# Side-chain substitutions in a nanobody against a Bacillaceae ubiquitin

Target, ubiquitin from Bacillaceae (possibly a single domain of the protein): MYIEVTVDLHHYKKGRFLDLRLSNYHSVKKLIEIVCQTEQIPIPPDQTQWVRLANKHKVVAANERLIDAGIMTGDRIEIL

Starting nanobody (VHH): EVQLVESGGGVVQPGRSLRLSCAASGFTFSSFSMHWVRQAPGKGLEWIGYISSSGDTEYNPSLKSLVTISRDDSTNTLYLQMNSLRAEDTAIYYCAKQAGGGEDLPEEENRNYWGKGTLVTVSS

Folding the sequences together gives this model.
């Protein structure tokens, strides 16, 4: 199923938000890759990447699928 | 190389307070936001809060009355003060360096890093 999420990039670029539409079968890692390639943000090559669901105060590891993490349309995501 | 080492964990009685430390090295500590995250046994990761390079804080609303995050840039140390501890606060507590944040920083400092955690057990 396709979902639409907002990525808040304020830790990287002040005031920057990015809206994404993608399949929830993809991993959080895929979401991070899309954002970082689009915004030219360096991806840490040897660290576990994490996101915070800012509206839910939950932290999710990059290897989880979006569907398994309960990420839904309307969620706000921060890359940590 | 970036290193984050948490300390101050251990067994503590319910109702007591505990301060955790995170010793940071290998990066310009004063330039980055820092986070505390915890994981109770059998549970997912719970965000506790962060403190910005300028000292501004934000907390998980469910924990806001129980925790305080501070930093000491002269000693490169991040702190988590926890009050009125309960059994549900038993967890591994992690500090984390926020990735990125400025285009003028060295590339290696634009990465996120995590400590190995310190165990806090709240038990009678």
């Amino acid at each position: 199923m396709y979902i639409e999420v907002t990525v808040d990039l304020h830790h990287y670029k002040k005031g920057r938000f990015l809206d994404l539409r993608l399949s929830n079968y993809h991993s959080v890692k895929k979401l991070i890759e899309i954002v970082c390639q689009t915004e030219q943000i360096p991806i840490p090559p040897d660290q576990t990447q994490w996101v915070r669901l800012a509206n839910k105060h939950k932290v999710v590891a990059a290897n989880e699928r979006l569907i398994d993490a309960g990420i839904m349309t309307g969620d706000r995501i921060e890359i940590l | 190389e970036v290193q984050l080492v948490e300390s101050g964990g251990g067994v503590v009685q319910p109702g007591r307070s505990l301060r955790l430390s995170c010793a940071a090295s290998g990066f310009t500590f004063s330039s980055f936001s820092m986070h505390w995250v915890r994981q109770a046994p059998g549970k997912g990761l719970e965000w506790i809060g962060y403190i910005s390079s300028s000292g501004d804080t934000e907390y998980n609303p469910s924990l806001k009355s129980l925790v305080t995050i501070s930093r000491d840039d002269s000693t490169n140390t991040l702190y988590l003060q926890m009050n009125s501890l309960r059994a549900e606060d038993t967890a591994i507590y992690y500090c984390a360096k926020q990735a990125g944040g400025g285009e003028d920083l060295p590339e290696e400092e634009n990465r996120n890093y995590w400590g190995k955690g310190t165990l806090v057990t709240v038990s009678s």

The site combined the target's strand residues Trp50, Arg52, His57, Lys58, Val59 and Leu80 with its loop residues His11, Tyr12, Ile41 through Pro44, Asp46, Thr48 and Gln49. Numbering is sequential along each chain and follows no antibody scheme.

All structures and binding outcomes were computed, not measured. Each variant was built on the working design, the best up to that point. Initially this was the starting nanobody, which had no reliably predicted position on the target.

## Gln98 to Leu and Arg111 to Gln

Gln98 to Leu with Arg111 to Gln appeared detrimental to predicted binding. The binder's CDR3 traded an amide for a hydrocarbon and lost a positive charge. Neither design could be placed with confidence, so contacts offered no explanation, and the pair was dropped.

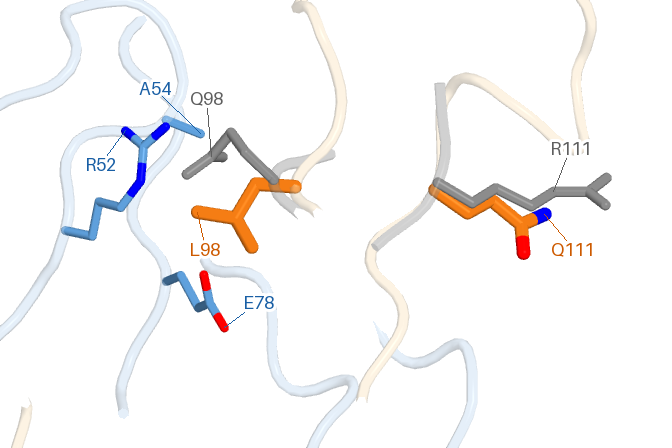
Gln98 to Leu and Arg111 to Gln, with the old binder overlaid on the new pose, old side chains in gray, new ones in orange, and target Arg52, Ala54 and Glu78 in blue. Only one of the repeated predictions is pictured each time, with dashes for its possible hydrogen bonds; only those that persist from model to model count as bonds in the text.

## His35 to Gln and Tyr113 to Leu

The binder bearing His35 to Gln and Tyr113 to Leu underperformed the working design in the predictions. CDR1 and CDR3 each lost an aromatic ring, but the binding mode remained too uncertain to suggest a cause. The starting sequence stayed.

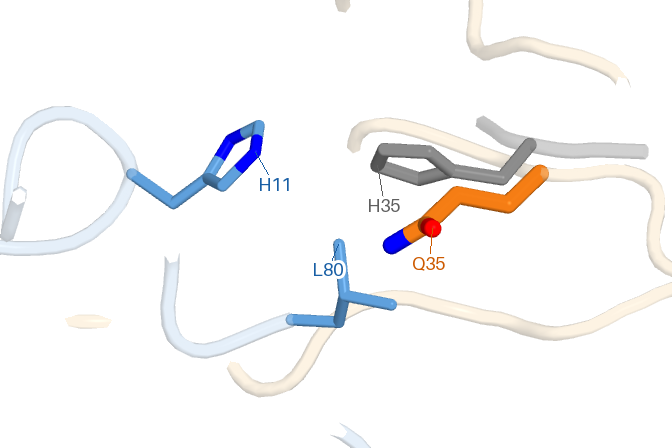
His35 to Gln, shown with target His11 and Leu80.

## Gly102 to Asn and Asn112 to Ser

Gly102 to Asn with Asn112 to Ser, both in CDR3, was predicted to leave the nanobody better able to bind. A well-defined complex emerged. Binder Ser112 hydrogen-bonded through its backbone to target Thr48, and also bonded to the target backbone at Thr48 and Leu80. Binder Asn102 made no consistent contact.

A small hydroxyl side chain plausibly suited such a close approach to the target's main chain, although neither substitution was tested alone. Both were carried forward.

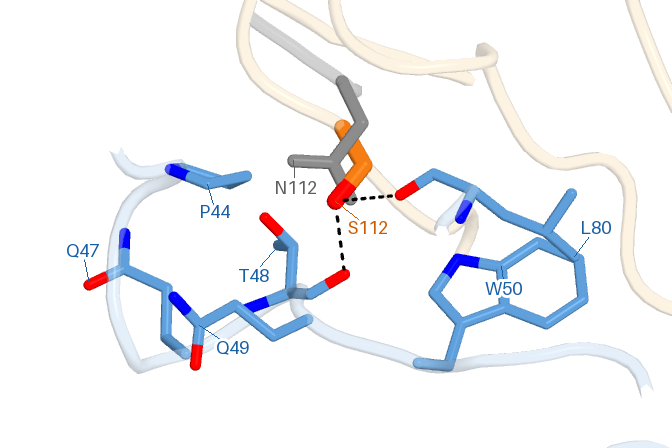
Asn112 to Ser, shown with target Thr48, Gln49, Trp50 and Leu80.

## Gln98 to Met and Tyr113 to Asn

Judged against the working design, Gln98 to Met with Tyr113 to Asn conferred greatly diminished predicted binding. Binder Gln98 had hydrogen-bonded to target His11 and rested against His11 and Leu80, whereas binder Tyr113 had no stable partner. The variant lost its defined placement and was discarded. Methionine lacks glutamine's hydrogen-bonding amide, which may have contributed.

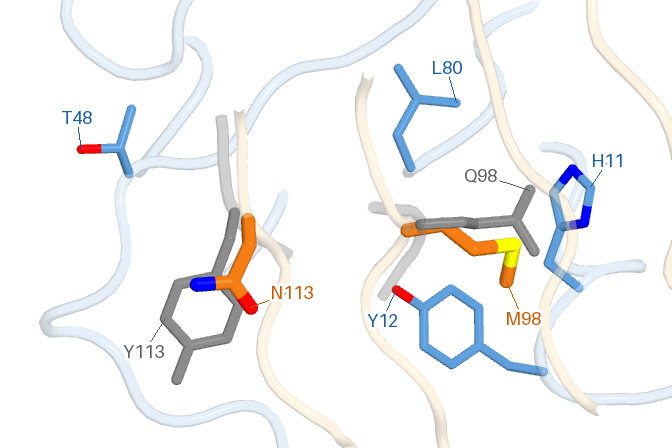
Gln98 to Met and Tyr113 to Asn, with target His11, Tyr12, Thr48 and Leu80.

## Tyr50 to Trp and Arg111 to Ile

When Tyr50 to Trp and Arg111 to Ile were applied, predicted binding went down sharply. The binder's Tyr50, in CDR2, had lain against target His11, and its Arg111 against target Pro44. No reliable arrangement remained, and the pair was rejected. The larger ring or the shorter, branched isoleucine might have fitted these loops poorly.

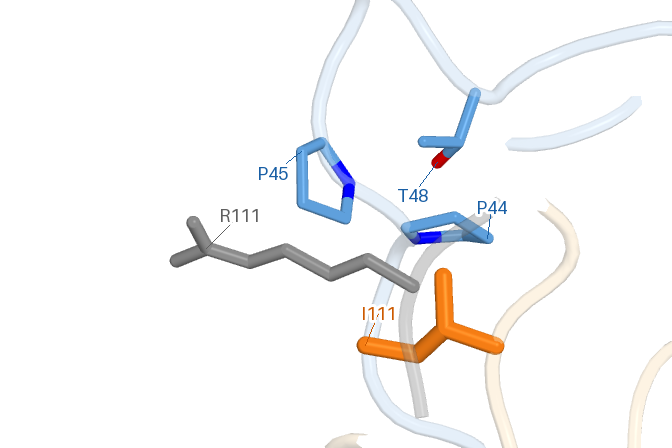
Arg111 to Ile, shown with target Pro44, Pro45 and Thr48.

## Arg111 to Lys and Ser112 to Leu

Arg111 to Lys with Ser112 to Leu appeared highly detrimental to modelled binding. The original residues had supplied packing against target Pro44 and hydrogen bonds to target Thr48 and Leu80, but the variant could not be positioned reliably. Lysine preserved the charge, so leucine's added bulk and missing hydroxyl seemed the likelier problem. The working design stood.

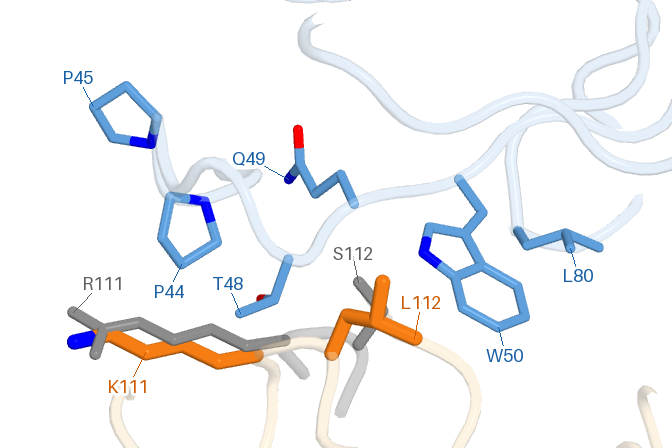
Arg111 to Lys and Ser112 to Leu, with target Pro44, Thr48, Trp50 and Leu80.

## Arg111 to Ile and Ser112 to Tyr

The binder bearing Arg111 to Ile and Ser112 to Tyr fell far short of the working design in predicted binding. Contacts with target Pro44, Thr48 and Leu80 gave way to an uncertain complex. Tyrosine may have been too large for serine's place, though losing the neighbouring positive charge could also have mattered. Neither was kept.

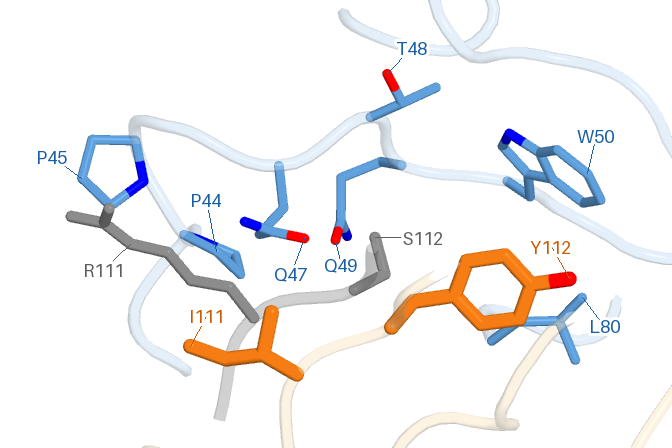
Arg111 to Ile and Ser112 to Tyr, with target Pro44, Thr48, Trp50 and Leu80.

## Tyr50 to Gly and Ser112 to Arg

Tyr50 to Gly with Ser112 to Arg was expected to leave the nanobody much less able to bind. Glycine removed the ring that had met target His11, while arginine put a long, charged chain where serine had bonded to the target backbone. Either could explain why no dependable binding mode remained, and both were set aside.

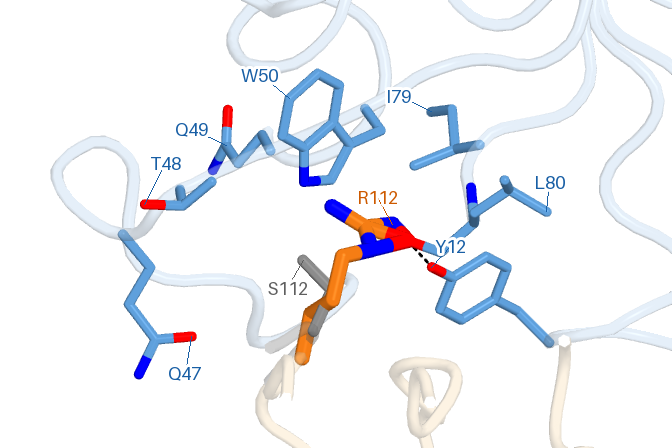
Ser112 to Arg, shown with target Tyr12, Thr48, Trp50 and Leu80.

## Glu103 to Pro and Arg111 to Lys

Judged against the working design, Glu103 to Pro with Arg111 to Lys conferred improved predicted binding. Binder Glu103 had made no lasting contact, whereas proline settled against target Pro42. Binder Lys111 kept arginine's contact with target Pro44 and also reached Asp46.

Proline may have stiffened CDR3 while adding nonpolar surface, and lysine suited an acidic neighbour, but their contributions could not be separated. Both entered the working design. Lysine's acceptance here also strengthened the suspicion against the earlier Ser112 to Leu.

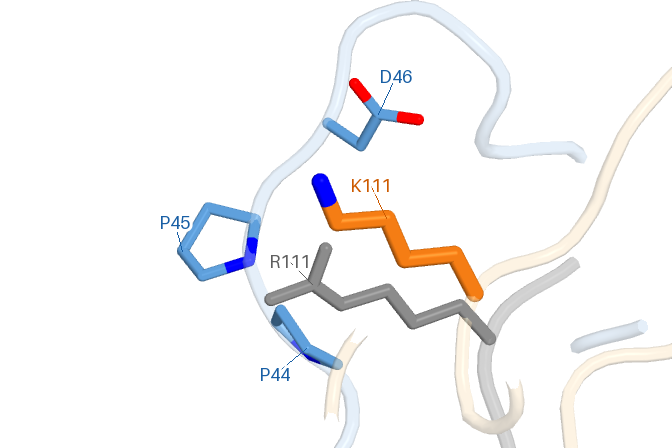
Arg111 to Lys, shown with target Pro44, Pro45 and Asp46.

## Pro103 to Glu and Glu107 to Pro

With Pro103 to Glu and Glu107 to Pro applied, computed binding went down. The restored glutamate no longer engaged target Pro42, and binder Pro107 only grazed target Pro44, against which Glu107 had packed. Looser coverage of this proline-rich target loop was a plausible cause. The pair was not retained.

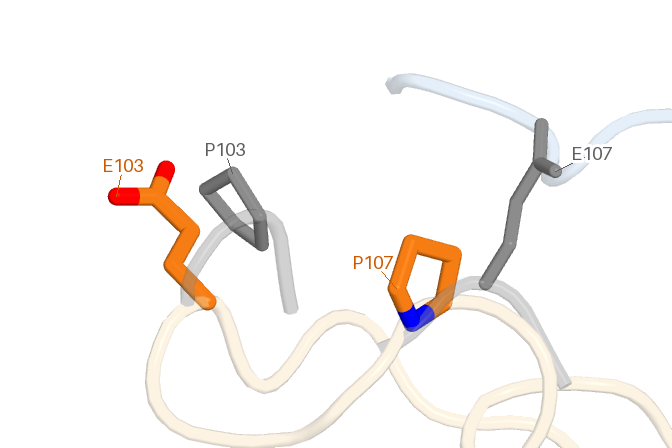
Pro103 to Glu and Glu107 to Pro, with the old binder overlaid on the new pose and no target residue near enough to draw.

## His35 to Phe and Gly100 to Phe

His35 to Phe with Gly100 to Phe appeared strongly detrimental to predicted binding. Binder His35 had contacted target Trp50 and Leu80, but phenylalanine kept only Leu80. In CDR3, Phe100 merely brushed target Tyr12, as glycine had. Binder Ala99 also parted from target Ile43, and binder Trp114 from target Val59. The added bulk may have shifted the interface, and the variant was dropped.

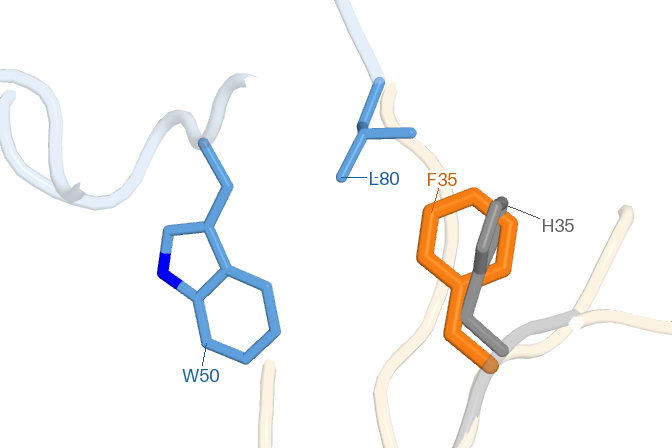
His35 to Phe, shown with target Trp50 and Leu80.

## Gly101 to Met and Ser112 to Thr

The binder bearing Gly101 to Met and Ser112 to Thr underperformed the working design by a wide predicted margin. Binder Gly101 had skimmed target Tyr12 and Ile41 through Ile43, and methionine packed against Tyr12, Ile41 and Pro42. Threonine kept the bond from its own backbone to target Thr48 and pressed against Thr48 and Trp50, but lost serine's bond to the Thr48 backbone.

Elsewhere, binder Trp47, Ala99 and Pro103 lost their packing with target His57, Ile43 and Pro42, respectively. Local gains apparently came at the expense of the wider fit, and neither substitution was kept.

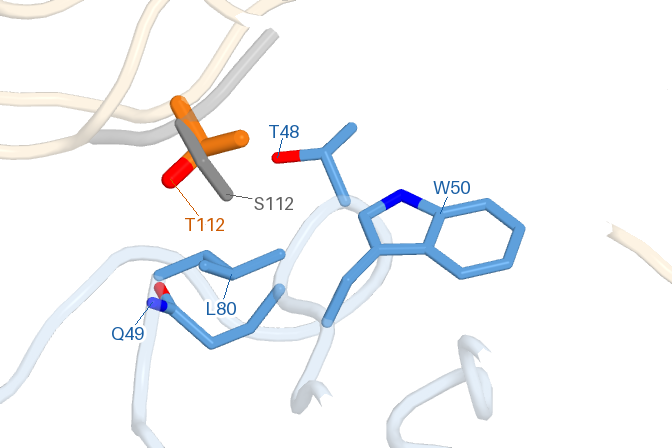
Ser112 to Thr, shown with target Thr48, Gln49, Trp50 and Leu80.

## Gln98 to Tyr and Gly101 to Glu

Gln98 to Tyr with Gly101 to Glu was predicted to leave the nanobody far less able to bind. Tyrosine replaced the amide bonded to target His11, and glutamate introduced charge where glycine had lightly met the largely nonpolar target Tyr12 and Ile41 through Ile43. Either might account for the ill-defined complex that resulted. The working design was unchanged.

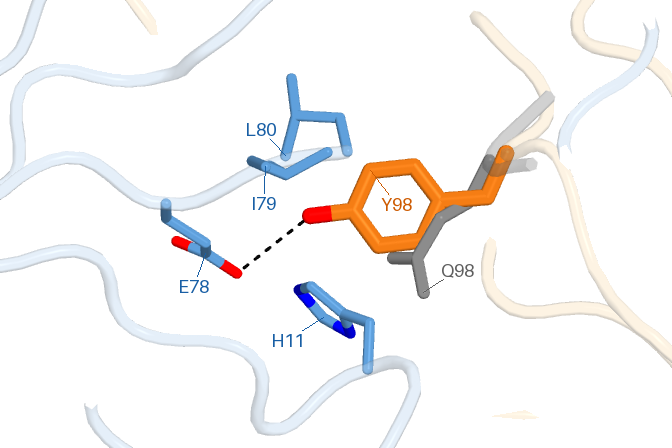
Gln98 to Tyr, shown with target His11, Glu78, Ile79 and Leu80.

## Ala96 to Ser and Pro103 to Leu

Judged against the working design, Ala96 to Ser with Pro103 to Leu conferred much weaker modelled binding. Binder Ala96, at the base of CDR3, had touched target Trp50, but serine made no steady contact. Leucine preserved the packing with target Pro42. Target Trp50 also lost binder His35 and gained binder Leu45. Rearrangement around that ring or a more flexible CDR3 could have been responsible, and the pair was rejected.

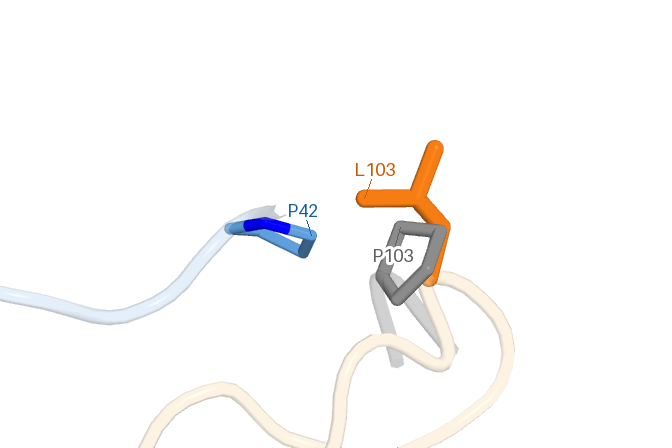
Pro103 to Leu, shown with target Pro42.

## Gly101 to Asp and Asn102 to Asp

When Gly101 to Asp and Asn102 to Asp were applied, expected binding fell steeply. Both original residues had made only glancing contact around target Pro42, yet the variant had no trustworthy placement. Adjacent carboxylates may have been costly beside this nonpolar patch, or CDR3 may have needed glycine's backbone freedom. Both were discarded.

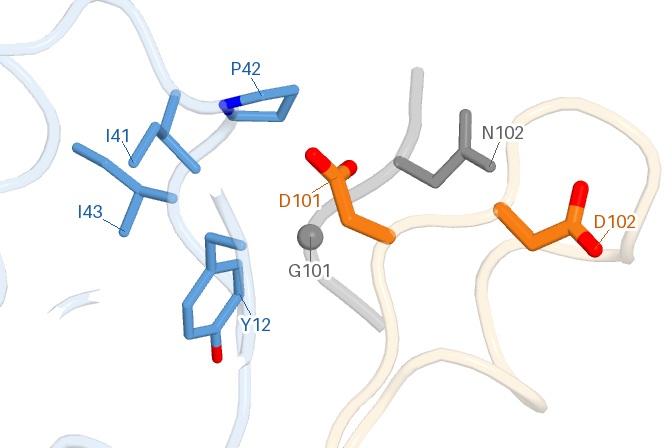
Gly101 to Asp and Asn102 to Asp, with target Tyr12, Ile41, Pro42 and Ile43.

## Asp56 to Ser and Pro106 to Ser

Asp56 to Ser with Pro106 to Ser appeared beneficial to predicted binding. Neither position, in CDR2 and CDR3 respectively, consistently touched the target before or after. Elsewhere, binder Lys111 gained a salt bridge with target Asp46, while binder Ala96 lost its packing with target Trp50. Removing a proline or a negative charge may have let the loops adjust, but direct contacts did not explain the gain. Both were carried forward.

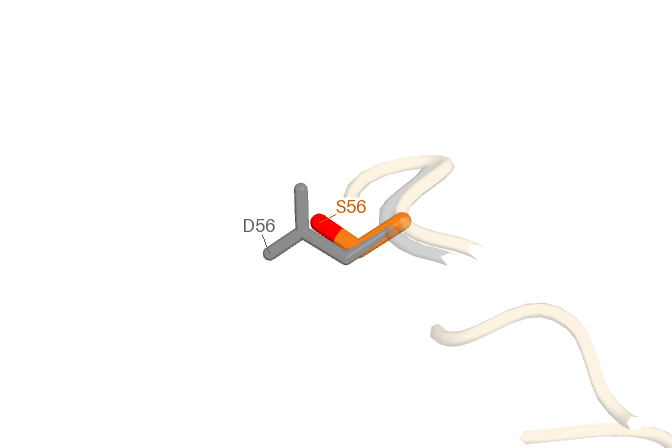
Asp56 to Ser, with no target residue close enough to be shown.

## Glu58 to Arg and Ala99 to Tyr

The binder bearing Glu58 to Arg and Ala99 to Tyr greatly underperformed the working design in the predictions. Its Glu58, in CDR2, had only brushed target Arg52, while its Ala99 had sat against target Ile43. The variant lacked a dependable orientation and was dropped. Repulsion between arginines and crowding by tyrosine were both possible causes.

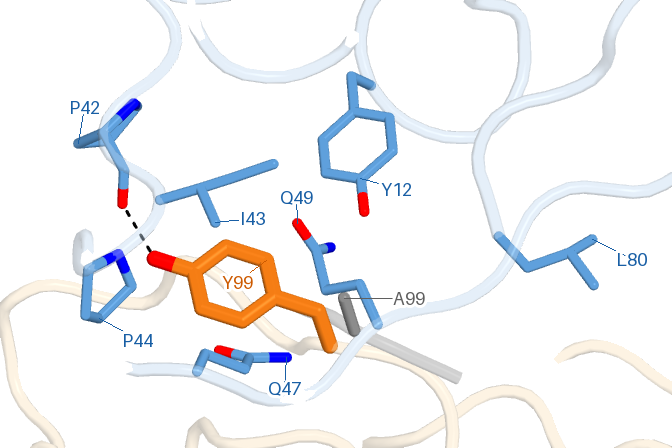
Ala99 to Tyr, shown with target Tyr12, Ile43, Gln49 and Leu80.

## The best design and what the target favored

The best design overall had this sequence: EVQLVESGGGVVQPGRSLRLSCAASGFTFSSFSMHWVRQAPGKGLEWIGYISSSGSTEYNPSLKSLVTISRDDSTNTLYLQMNSLRAEDTAIYYCAKQAGGNPDLSEEENKSYWGKGTLVTVSS

It carried Asp56 to Ser, Gly102 to Asn, Glu103 to Pro, Pro106 to Ser, Arg111 to Lys and Asn112 to Ser. Its predicted binding was far better than the starting nanobody's, and its interface was modelled with confidence.

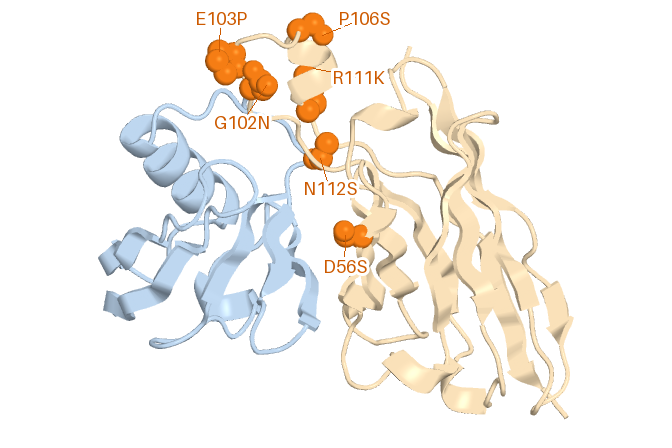
The whole complex, with the target in pale blue, the binder in pale orange and side chains that differ from the start as orange spheres.

The predictions favored a largely hydrophobic framework face against the target's strands. Binder Val37, Trp47 and Trp114 covered target Trp50 and Val59, while binder Asn60 and Pro61 met target His57. Binder Leu45 and Trp47 made backbone-to-backbone hydrogen bonds with target Val59 and His57, respectively. These positions were never varied, so alternatives remained untested. Nearby, the favored binder kept a histidine at 35 against target Trp50 and Leu80, with a tyrosine ring at 50 and a glutamine amide at 98 against target His11.

Along the target loop from Pro42 to Thr48, the predictions favored a closely fitted CDR3. A small Ala99 met target Ile43, Pro103 met target Pro42, and binder Glu107 and Asn110 lay against target Pro44, with Asn110 also bonding to the Pro42 backbone. The binder's positively charged Lys111 paired with target Asp46, and its small, polar Ser112 bonded to the target backbone at Thr48.

The predictions disfavored variants with larger residues at binder positions 99 to 101, anything tried in place of Ser112 (even threonine), isoleucine at 111, or replacements for His35, Tyr50, Gln98 or Pro103. Because substitutions always came in pairs, each preference was an inference, best supported where it recurred with different partners, as for binder Gln98, Gly101 and Ser112.